# A nanobody against the helical face of a hemerythrin-like protein

The binder covered a helical surface of a bacterial hemerythrin-like metal-binding protein, where exposed hydrophobic side chains lay among charged and polar ones.

Target sequence: MSSKLNLIGFTEEYLLDIPEIDEQHKRFFDLLAKIGDAAPDLYKVLDDDEVDAVVDVLDELRDYAMLHFRTEEAYMREVDYPGIAKQKSEHNRFMTDVIRMEAEFMNGSAIPAIKIRNFMHDWYREHILELDKPFSLFYKEKTG

Starting nanobody (VHH): EVQLVESGGGLVQAGGSLRLSCVASGITLSGQLMAWYRQPPGNERDWVATIIGERTQYADSVKGRFTVSRDNAKNTLYLQMNSLEPEDTATYYCWDFTDEIWGQGTLVTVSS

Structure prediction before any mutation:
């Protein structure tokens, strides 16, 4: 099944029960879905208007990811989360990869928009389930 | 063999301006994907700006205040920083995405 081509939106399994963070995760997946609205077929060569529309969404995603990571890190500082250094490292690596992929896409690189979308989707899913979930358990213990 | 050398940092008052330079050797900057990062004291390196060809991108925190540019004849990357704020205090690094090389950094201190 080639299901990686269809975005899986925010689901209950992503909930951390930290309302501000959950809202931002939902917003991020909503932004990812907009890439499909910017171009009807992300597998094909995009025309100039489609490229511009995709770039606008990618700019918004990049800026929102930075805001979101700073929000998460602030929550982690609030409770002196021992895993914050690893979280920051993963956040910085993601941002570097997204910046590179967007720049290569804008410069006429062979990298298709669908690869960027799938990279961001898969990274966020894995990051939430593997790193944010353990943080949310620690946060509840400290605050509840 | 490939080297990036930043310069132009220093102490400046809030509201002031500085221009940083990154001189490359061992590579030709024309067409390379290059970036500026900064590391505030006690913090991680943060992305500031990127340039490839004629296209530029900026972090939200510096949009409208900072400008990245390139002088191909001098093989030099620039960062023009205007309307500086104390939050801009950091060591600034240039970065080459292709060769994955950092410069040594140049310290910018913005006093209130």
């Amino acid at each position: 099944m080639s299901s990686k081509l269809n975005l899986i939106g925010f689901t209950e399994e992503y909930l951390l029960d930290i309302p501000e963070i959950d809202e931002q995760h939902k917003r991020f997946f909503d932004l990812l879905a907009k890439i499909g609205d910017a171009a009807p077929d992300l597998y094909k060569v995009l025309d100039d208007d489609e490229v511009d529309a995709v770039v606008d969404v990618l700019d918004e995603l990049r800026d929102y990811a930075m805001l979101h990571f700073r929000t998460e890190e602030a929550y982690m500082r609030e409770v002196d989360y021992p895993g914050i250094a690893k979280q920051k490292s993963e956040h910085n690596r993601f941002m570097t990869d997204v910046i590179r992929m967007e720049a290569e896409f804008m410069n006429g690189s062979a990298i298709p928009a669908i690869k960027i979308r799938n990279f961001m989707h898969d990274w966020y899913r894995e990051h939430i389930l593997e790193l944010d979930k353990p943080f949310s358990l620690f946060y509840k213990e400290k605050t509840g | 063999e490939v080297q990036l050398v930043e310069s132009g940092g220093g102490l400046v008052q809030a509201g002031g301006s500085l221009r940083l330079s990154c001189v490359a050797s061992g590579i030709t900057l024309s067409g390379q994907l290059m970036a500026w990062y900064r590391q505030p004291p006690g913090n991680e390196r943060d992305w500031v700006a990127t340039i490839i060809g004629e296209r530029t991108q900026y972090a939200d925190s510096v949009k409208g205040r900072f400008t990245v540019s390139r002088d191909n004849a001098k093989n030099t990357l620039y960062l023009q920083m205007n309307s500086l704020e104390p939050e801009d205090t950091a060591t600034y690094y240039c970065w080459d995405f292709t060769d994955e090389i950092w410069g040594q950094g140049t310290l910018v201190t913005v006093s209130s």

Residues are numbered sequentially along each chain, not by an antibody scheme. All structures and effects described here came from computation, and none was measured in an experiment.

One stretch of the target surface carried Val55, Asp59, Arg62, Asp63 and Met66. Another ran from Lys88 to Asn107, setting nonpolar Ile99, Ala103 and Met106 among Thr96, Arg100, Glu102 and Glu104.

The starting binder engaged this face through all its CDR loops and part of its framework. Framework Tyr37 hydrogen-bonded to target Thr96, Trp47 rested against target Arg62 and Ile99, and Asp60 lay near the like-charged target Asp63. Each trial made substitutions in the running best, initially this nanobody, and was compared with it.

## CDR2 and the surface around target Met106

Trial 1 made Ile52→Arg in CDR2, where the isoleucine had leaned on target Asn107. The predicted effect was negative. The variant could not be placed reliably on the target, so it is only an inference that a long, charged side chain suited this spot poorly.

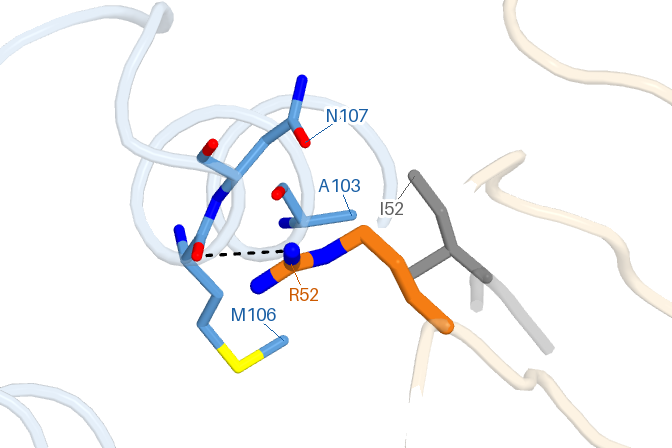
Binder Ile52→Arg near target Ala103, Met106 and Asn107, with the old side chain gray, the new one orange and target residues blue. The close-ups each come from a single predicted structure, whose polar contacts are dashed; the text counts only contacts that most of the models share.

Trial 2 combined Arg55→Gly and Gln57→Met. Both original residues had contacted target Met106, and the glutamine had hydrogen-bonded to target Glu102. The pair came out behind in the prediction. No dependable pose emerged; losing either the arginine's packing or the glutamine's polar tip could have been responsible.

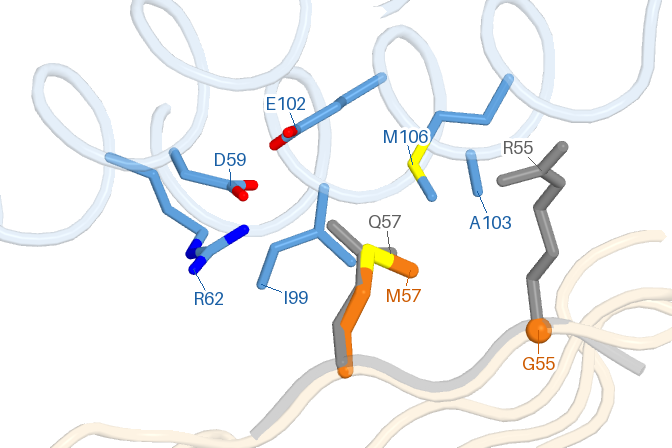
Binder Arg55→Gly and Gln57→Met, overlaid on the earlier design's pose, near target Asp59, Glu102 and Met106.

In trial 3, Ile52→Glu replaced the side chain beside target Asn107, while Tyr58→Trp enlarged one that had only grazed target Arg62. Their predicted effect was negative, leaving the starting design as the running best. The modelled arrangement was too uncertain for contacts to explain why.

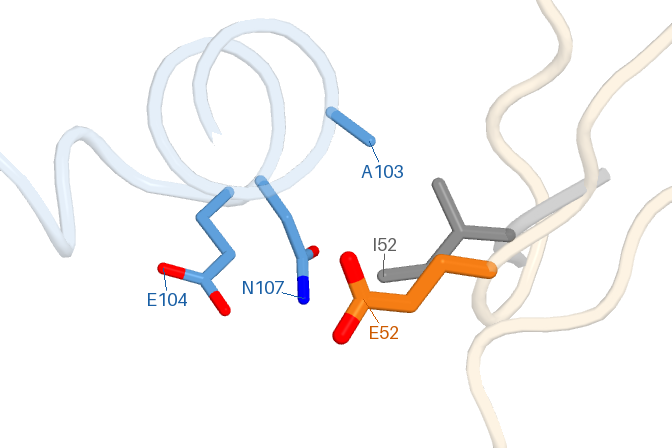
Binder Ile52→Glu beside target Ala103, Glu104 and Asn107.

Trial 4 introduced Arg55→Lys and Gln57→Lys, again changing the residues against target Met106 and the hydrogen-bond partner of target Glu102. This variant came out far ahead in the prediction and became the running best. Both lysines kept contact with Met106, and binder Lys57 formed a salt bridge with target Asp59. Lysine probably suited position 57 because its hydrocarbon stem could lie along methionine while its charged end reached the carboxylate, although this trial did not separate the substitutions.

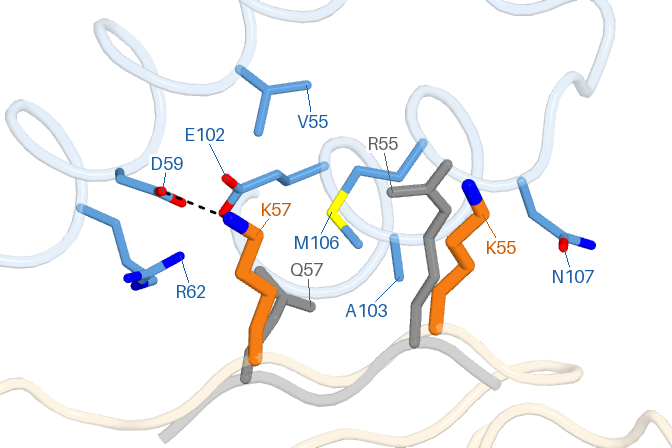
Binder Arg55→Lys and Gln57→Lys with target Asp59, Glu102 and Met106.

## CDR2 and the CDR3 contact at target Arg100

Trial 5 paired Lys57→Arg, at the bridge to target Asp59, with Phe97→Leu in CDR3, where the ring had covered target Thr96, Ile99 and Arg100. The predicted effect was strongly negative. Preserving charge at one site and hydrophobicity at the other was evidently not enough, but without a trustworthy pose the cause remained unclear.

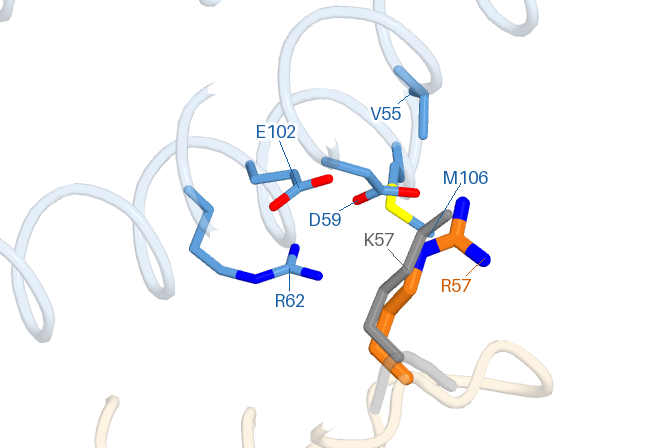
Binder Lys57→Arg among target Asp59, Arg62, Glu102 and Met106.

Trial 6 shortened side chains in CDR2 through Ile52→Val and Glu54→Asp. The isoleucine had touched target Ala103 and Asn107, while the glutamate had no lasting partner. The design came out ahead in the prediction, and both substitutions were carried forward.

Binder Val52 kept those contacts and added target Met106, whereas binder Asp54 stayed unengaged. In CDR1, Leu33 moved from target Arg100 to Glu104 and Asn107. Binder Phe97 left target Thr96 and gained a backbone hydrogen bond to target Arg100, and binder Glu44 lost contact with target Lys88. The smaller valine may have let the interface settle differently, though a contribution from the aspartate could not be excluded.

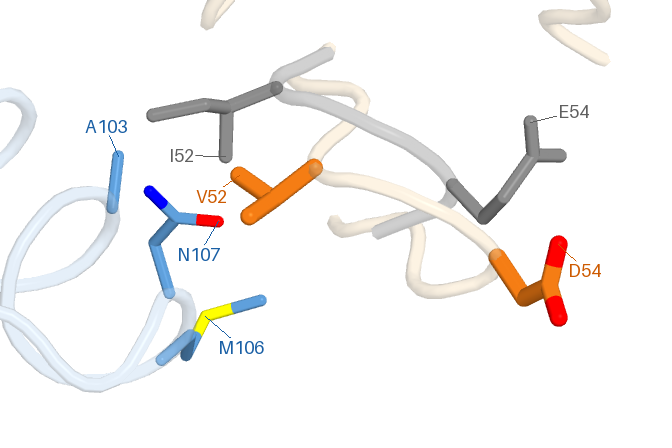
Binder Ile52→Val and Glu54→Asp with target Ala103, Met106 and Asn107.

Trial 7 made Phe97→Ile alone. The phenylalanine had lain against target Ile99 and Arg100, with its backbone bonded to the latter. The predicted effect was positive, making this the running best. Binder Ile97 retained only the packing against Arg100, but binder Tyr37 regained its hydrogen bond to target Thr96, and binder Trp95 settled against that threonine too. Removing the bulky ring plausibly allowed these neighbours to approach.

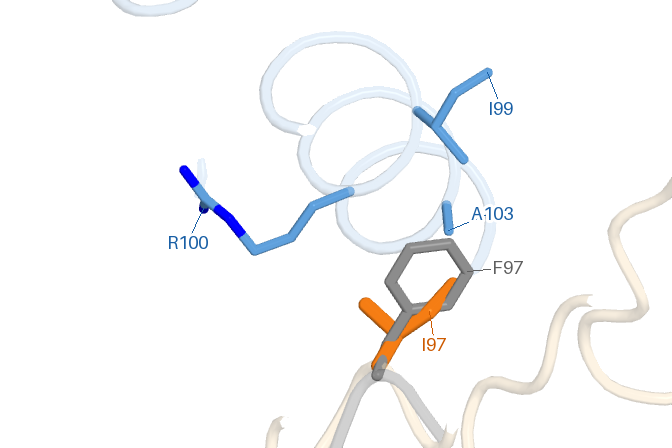
Binder Phe97→Ile next to target Ile99, Arg100 and Ala103.

In trial 8, Lys57→Asp reversed the charge facing target Asp59 and Met106, and Tyr58→Gln replaced the ring brushing target Arg62. The variant fell far behind in the prediction. Binder Asp57 formed a salt bridge with Arg62, but it lost Met106 and sat close to the negative Asp59; binder Gln58 held no steady contact. Framework Tyr37, Asn43 and Trp47 gained contacts with target Thr96, Lys88 and Met66, respectively. Charge repulsion and the loss of the lysine's interactions probably outweighed these additions.

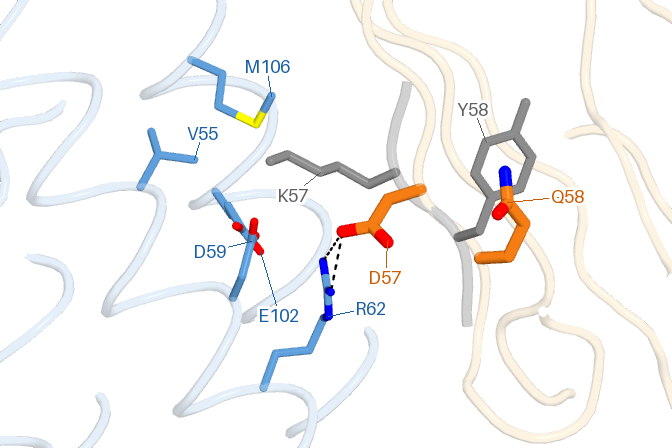
Binder Lys57→Asp and Tyr58→Gln with target Asp59, Arg62 and Met106.

Trial 9 joined Thr50→Arg, at a CDR2 position skimming target Ile99 and Ala103, to Ile97→Phe, at the contact with target Arg100. A large negative effect was predicted, and no reliable complex was obtained. Phenylalanine had already trailed isoleucine here, and a bulky charge beside nonpolar target residues may have added to the cost.

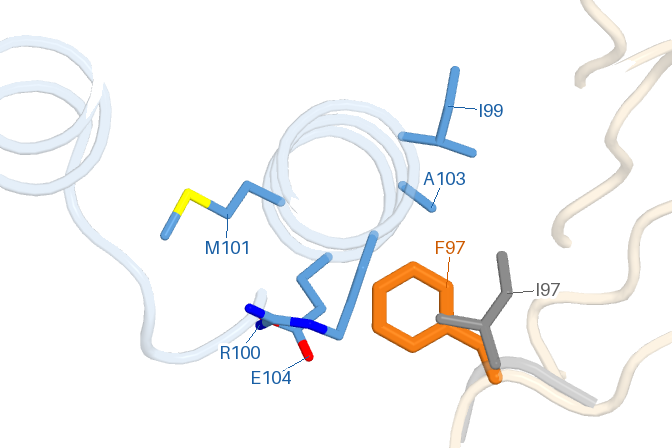
Binder Ile97→Phe, overlaid on the earlier design's pose, near target Ile99, Arg100 and Ala103.

Trial 10 exchanged the residue against target Arg100 for its isomer, Ile97→Leu. Leucine came out behind in the prediction. It kept that contact and also reached target Ile99, so the contacts alone did not explain the result. With size and hydrophobicity essentially unchanged, the position of the side-chain branch probably mattered.

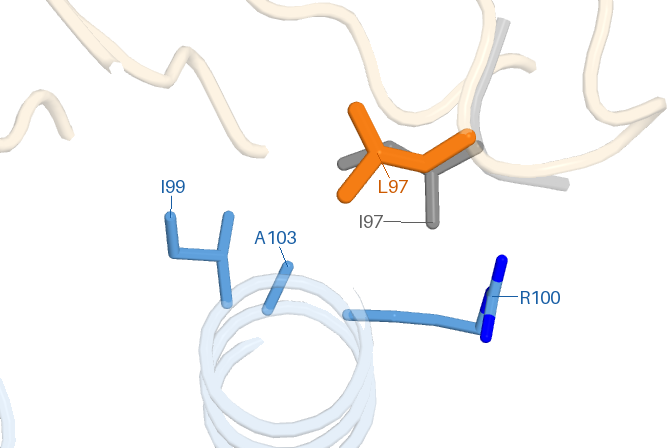
Binder Ile97→Leu beside target Ile99, Arg100 and Ala103.

## CDR1 over target Ala103, Glu104 and Asn107

Trial 11 made Leu33→Lys, where the leucine had spanned target Ala103, Glu104 and Asn107. The predicted effect was negative. The lysine still touched Ala103 and Glu104 but lost Asn107, while binder Thr50 picked up target Met106. No salt bridge to Glu104 appeared, suggesting that the new charge brought little to offset the loss of leucine's branched, nonpolar surface.

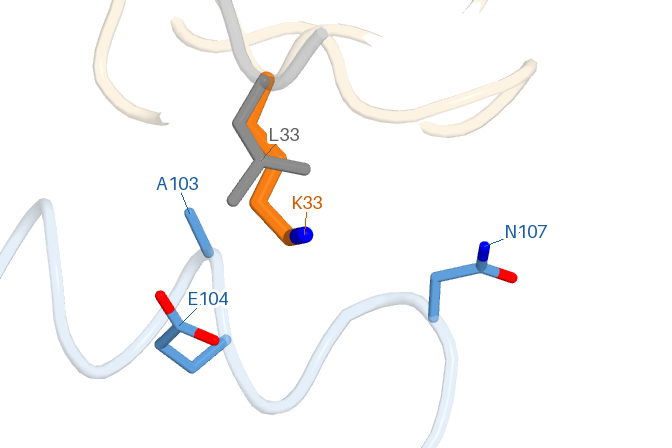
Binder Leu33→Lys over target Ala103, Glu104 and Asn107.

Trial 12 used Leu33→Ser at that same patch and Lys55→Ser at the CDR2 contact with target Met106. Together they came out far behind in the prediction. Binder Ser33 scarcely reached target Ala103, and binder Ser55 only brushed Met106. Binder Asn43 gained a hydrogen bond to target Lys88 and binder Ile97 met target Ala103, but the serines were probably too short to sustain the earlier packing.

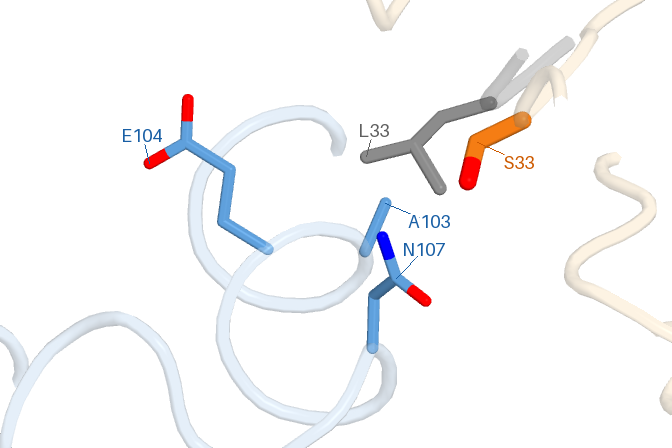
Binder Leu33→Ser with target Ala103, Glu104 and Asn107.

## Target Asp59 and the loop contacts across the face

Trial 13 restored a starting residue through Lys57→Gln, replacing the lysine that lay on target Met106 and bridged to target Asp59. Its predicted effect was negative. The glutamine kept Met106 and hydrogen-bonded to target Asp59 and Glu102. Because this substitution stood alone, it gave the clearest indication that a salt bridge here was worth more than neutral hydrogen bonds.

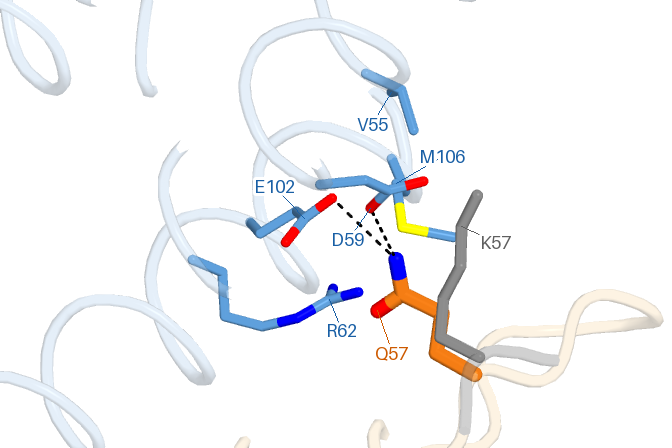
Binder Lys57→Gln among target Asp59, Glu102 and Met106.

Trial 14 combined Leu33→Ile, over target Ala103, Glu104 and Asn107, with Ile97→Lys, against target Arg100. The prediction put this variant far behind the running best, and its position on the target was unresolved. Repulsion between the new lysine and Arg100 was a plausible cause, as was altered branching at binder position 33.

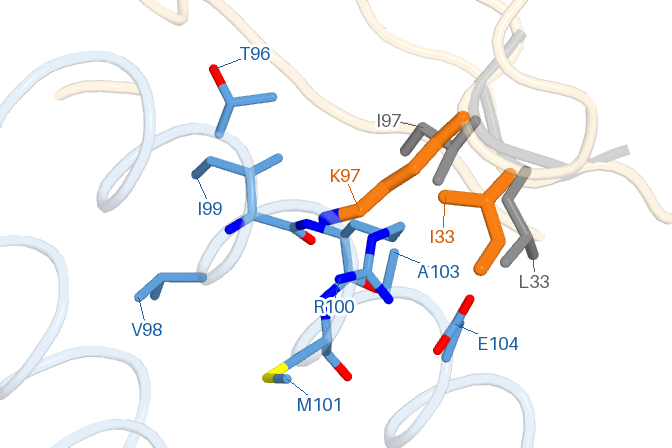
Binder Leu33→Ile and Ile97→Lys, overlaid on the earlier design's pose, near target Ile99, Arg100, Ala103 and Glu104.

In trial 15, Lys57→Arg changed the partner of target Asp59 and Met106, and Ile97→Thr changed that of target Arg100. The predicted effect was strongly negative. Binder Arg57 nevertheless formed salt bridges with target Asp56 and Asp59 and lay against target Val55 and Met106. Binder Thr97 made only glancing contact with target Arg100 and Ala103. Lost CDR3 packing may have dominated, but arginine was never tried alone at position 57 and could have carried its own cost.

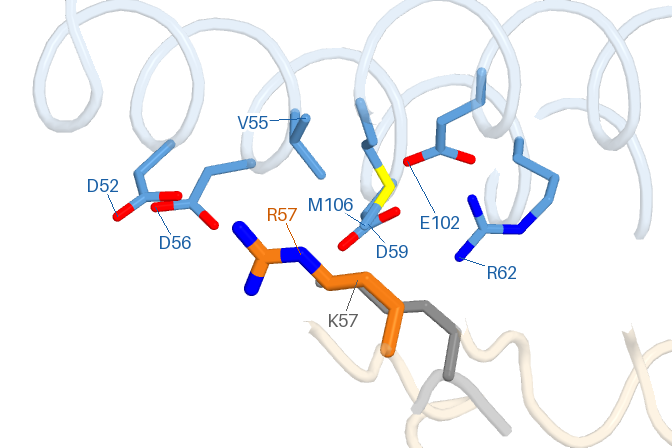
Binder Lys57→Arg with target Val55, Asp56, Asp59 and Met106.

Trial 16 made Val52→Ile, against target Ala103, Met106 and Asn107, together with Lys57→His, at the bridge to target Asp59. The design came out far behind in the prediction. Isoleucine kept the valine's partners, and histidine kept Met106 but offered Asp59 only a hydrogen bond. Binder Tyr37 lost its bond to target Thr96, and binder Lys55 parted from Met106. A mostly neutral histidine and extra bulk at position 52 could both have contributed.

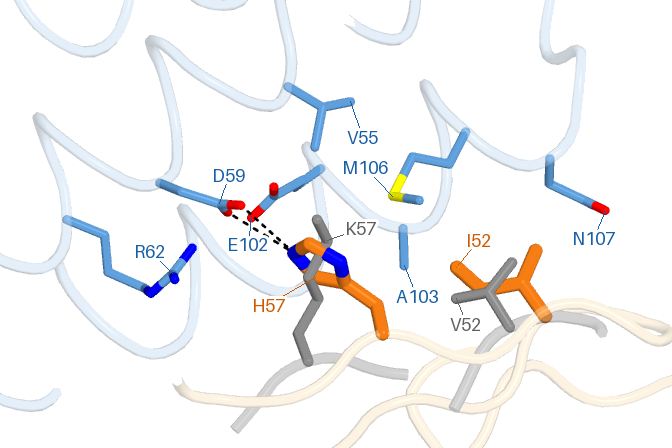
Binder Val52→Ile and Lys57→His with target Asp59, Ala103, Met106 and Asn107.

Trial 17 introduced Tyr58→Ile in CDR2 and Glu100→Ser in CDR3, whose original side chains had lightly touched target Arg62 and Arg100, respectively. The predicted effect was about neutral, and neither substitution was kept. Neither new residue held a steady target contact, suggesting that the earlier faint contacts had contributed little.

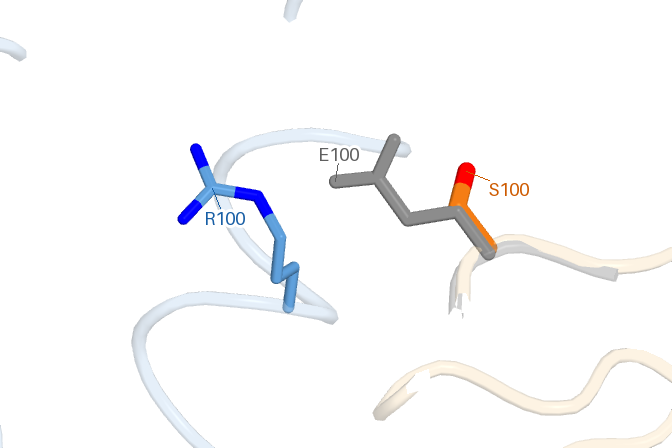
Binder Glu100→Ser near target Arg100.

Trial 18 paired Val52→Leu with Lys57→Asn. The valine had nestled against target Ala103, Met106 and Asn107, and the lysine had engaged target Asp59 and Met106. This combination came out far behind in the prediction and yielded no credible pose. Leucine may have crowded its site, while asparagine lacked both the reach and the charge of lysine.

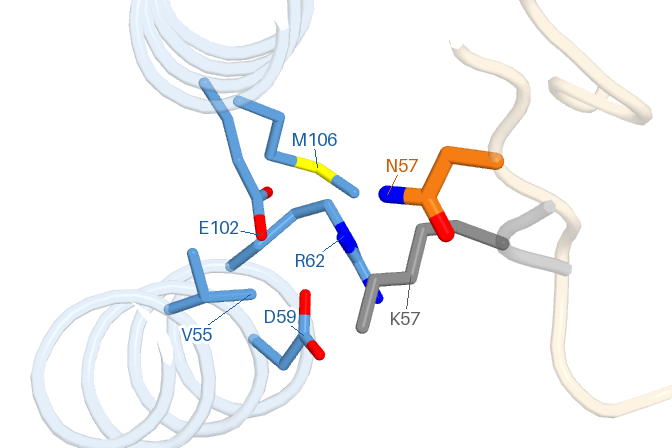
Binder Lys57→Asn near target Asp59, Glu102 and Met106.

## The interface as a whole

The overall best was the design from trial 7, which carried Ile52→Val, Glu54→Asp, Arg55→Lys, Gln57→Lys and Phe97→Ile. It came out far ahead of the starting nanobody in the prediction, and its interface was modelled with confidence.

Final sequence: EVQLVESGGGLVQAGGSLRLSCVASGITLSGQLMAWYRQPPGNERDWVATIVGDKTKYADSVKGRFTVSRDNAKNTLYLQMNSLEPEDTATYYCWDITDEIWGQGTLVTVSS

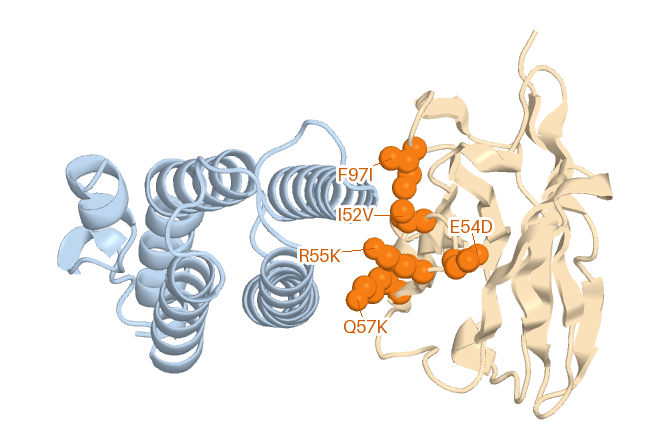
The whole final complex, with the target pale blue, the binder pale orange and side chains that differ from the start as orange spheres.

The predictions favored a binder that paired a positive charge opposite target Asp59 with closely fitted packing from target Ile99 to Asn107. Lysine at binder position 57 served both needs, bridging to Asp59 while lying on Met106. Glutamine did less well there, and every combination containing another replacement also trailed.

The favored packing residues were a small valine at binder position 52, against target Ala103, Met106 and Asn107; leucine at 33, across target Ala103, Glu104 and Asn107; and isoleucine at 97, against target Arg100, in preference to leucine or phenylalanine. Binder Lys55 supplied a long side chain over target Met106. Positions 33, 57 and 97 had support from single substitutions, whereas Val52 and Lys55 were judged only in pairs. Binder Tyr37, Trp47 and Trp95 extended the interface but were never varied, and positions 54, 58 and 100 made little direct contact.

The predictions argued against an acid facing target Asp59, against charged replacements at binder positions 33, 50, 52 and 97, and against short polar side chains at the packing sites, though much of that evidence came from paired substitutions. New salt bridges or hydrogen bonds did not rescue variants that had given up the lysine at 57 or the fitted nonpolar contacts.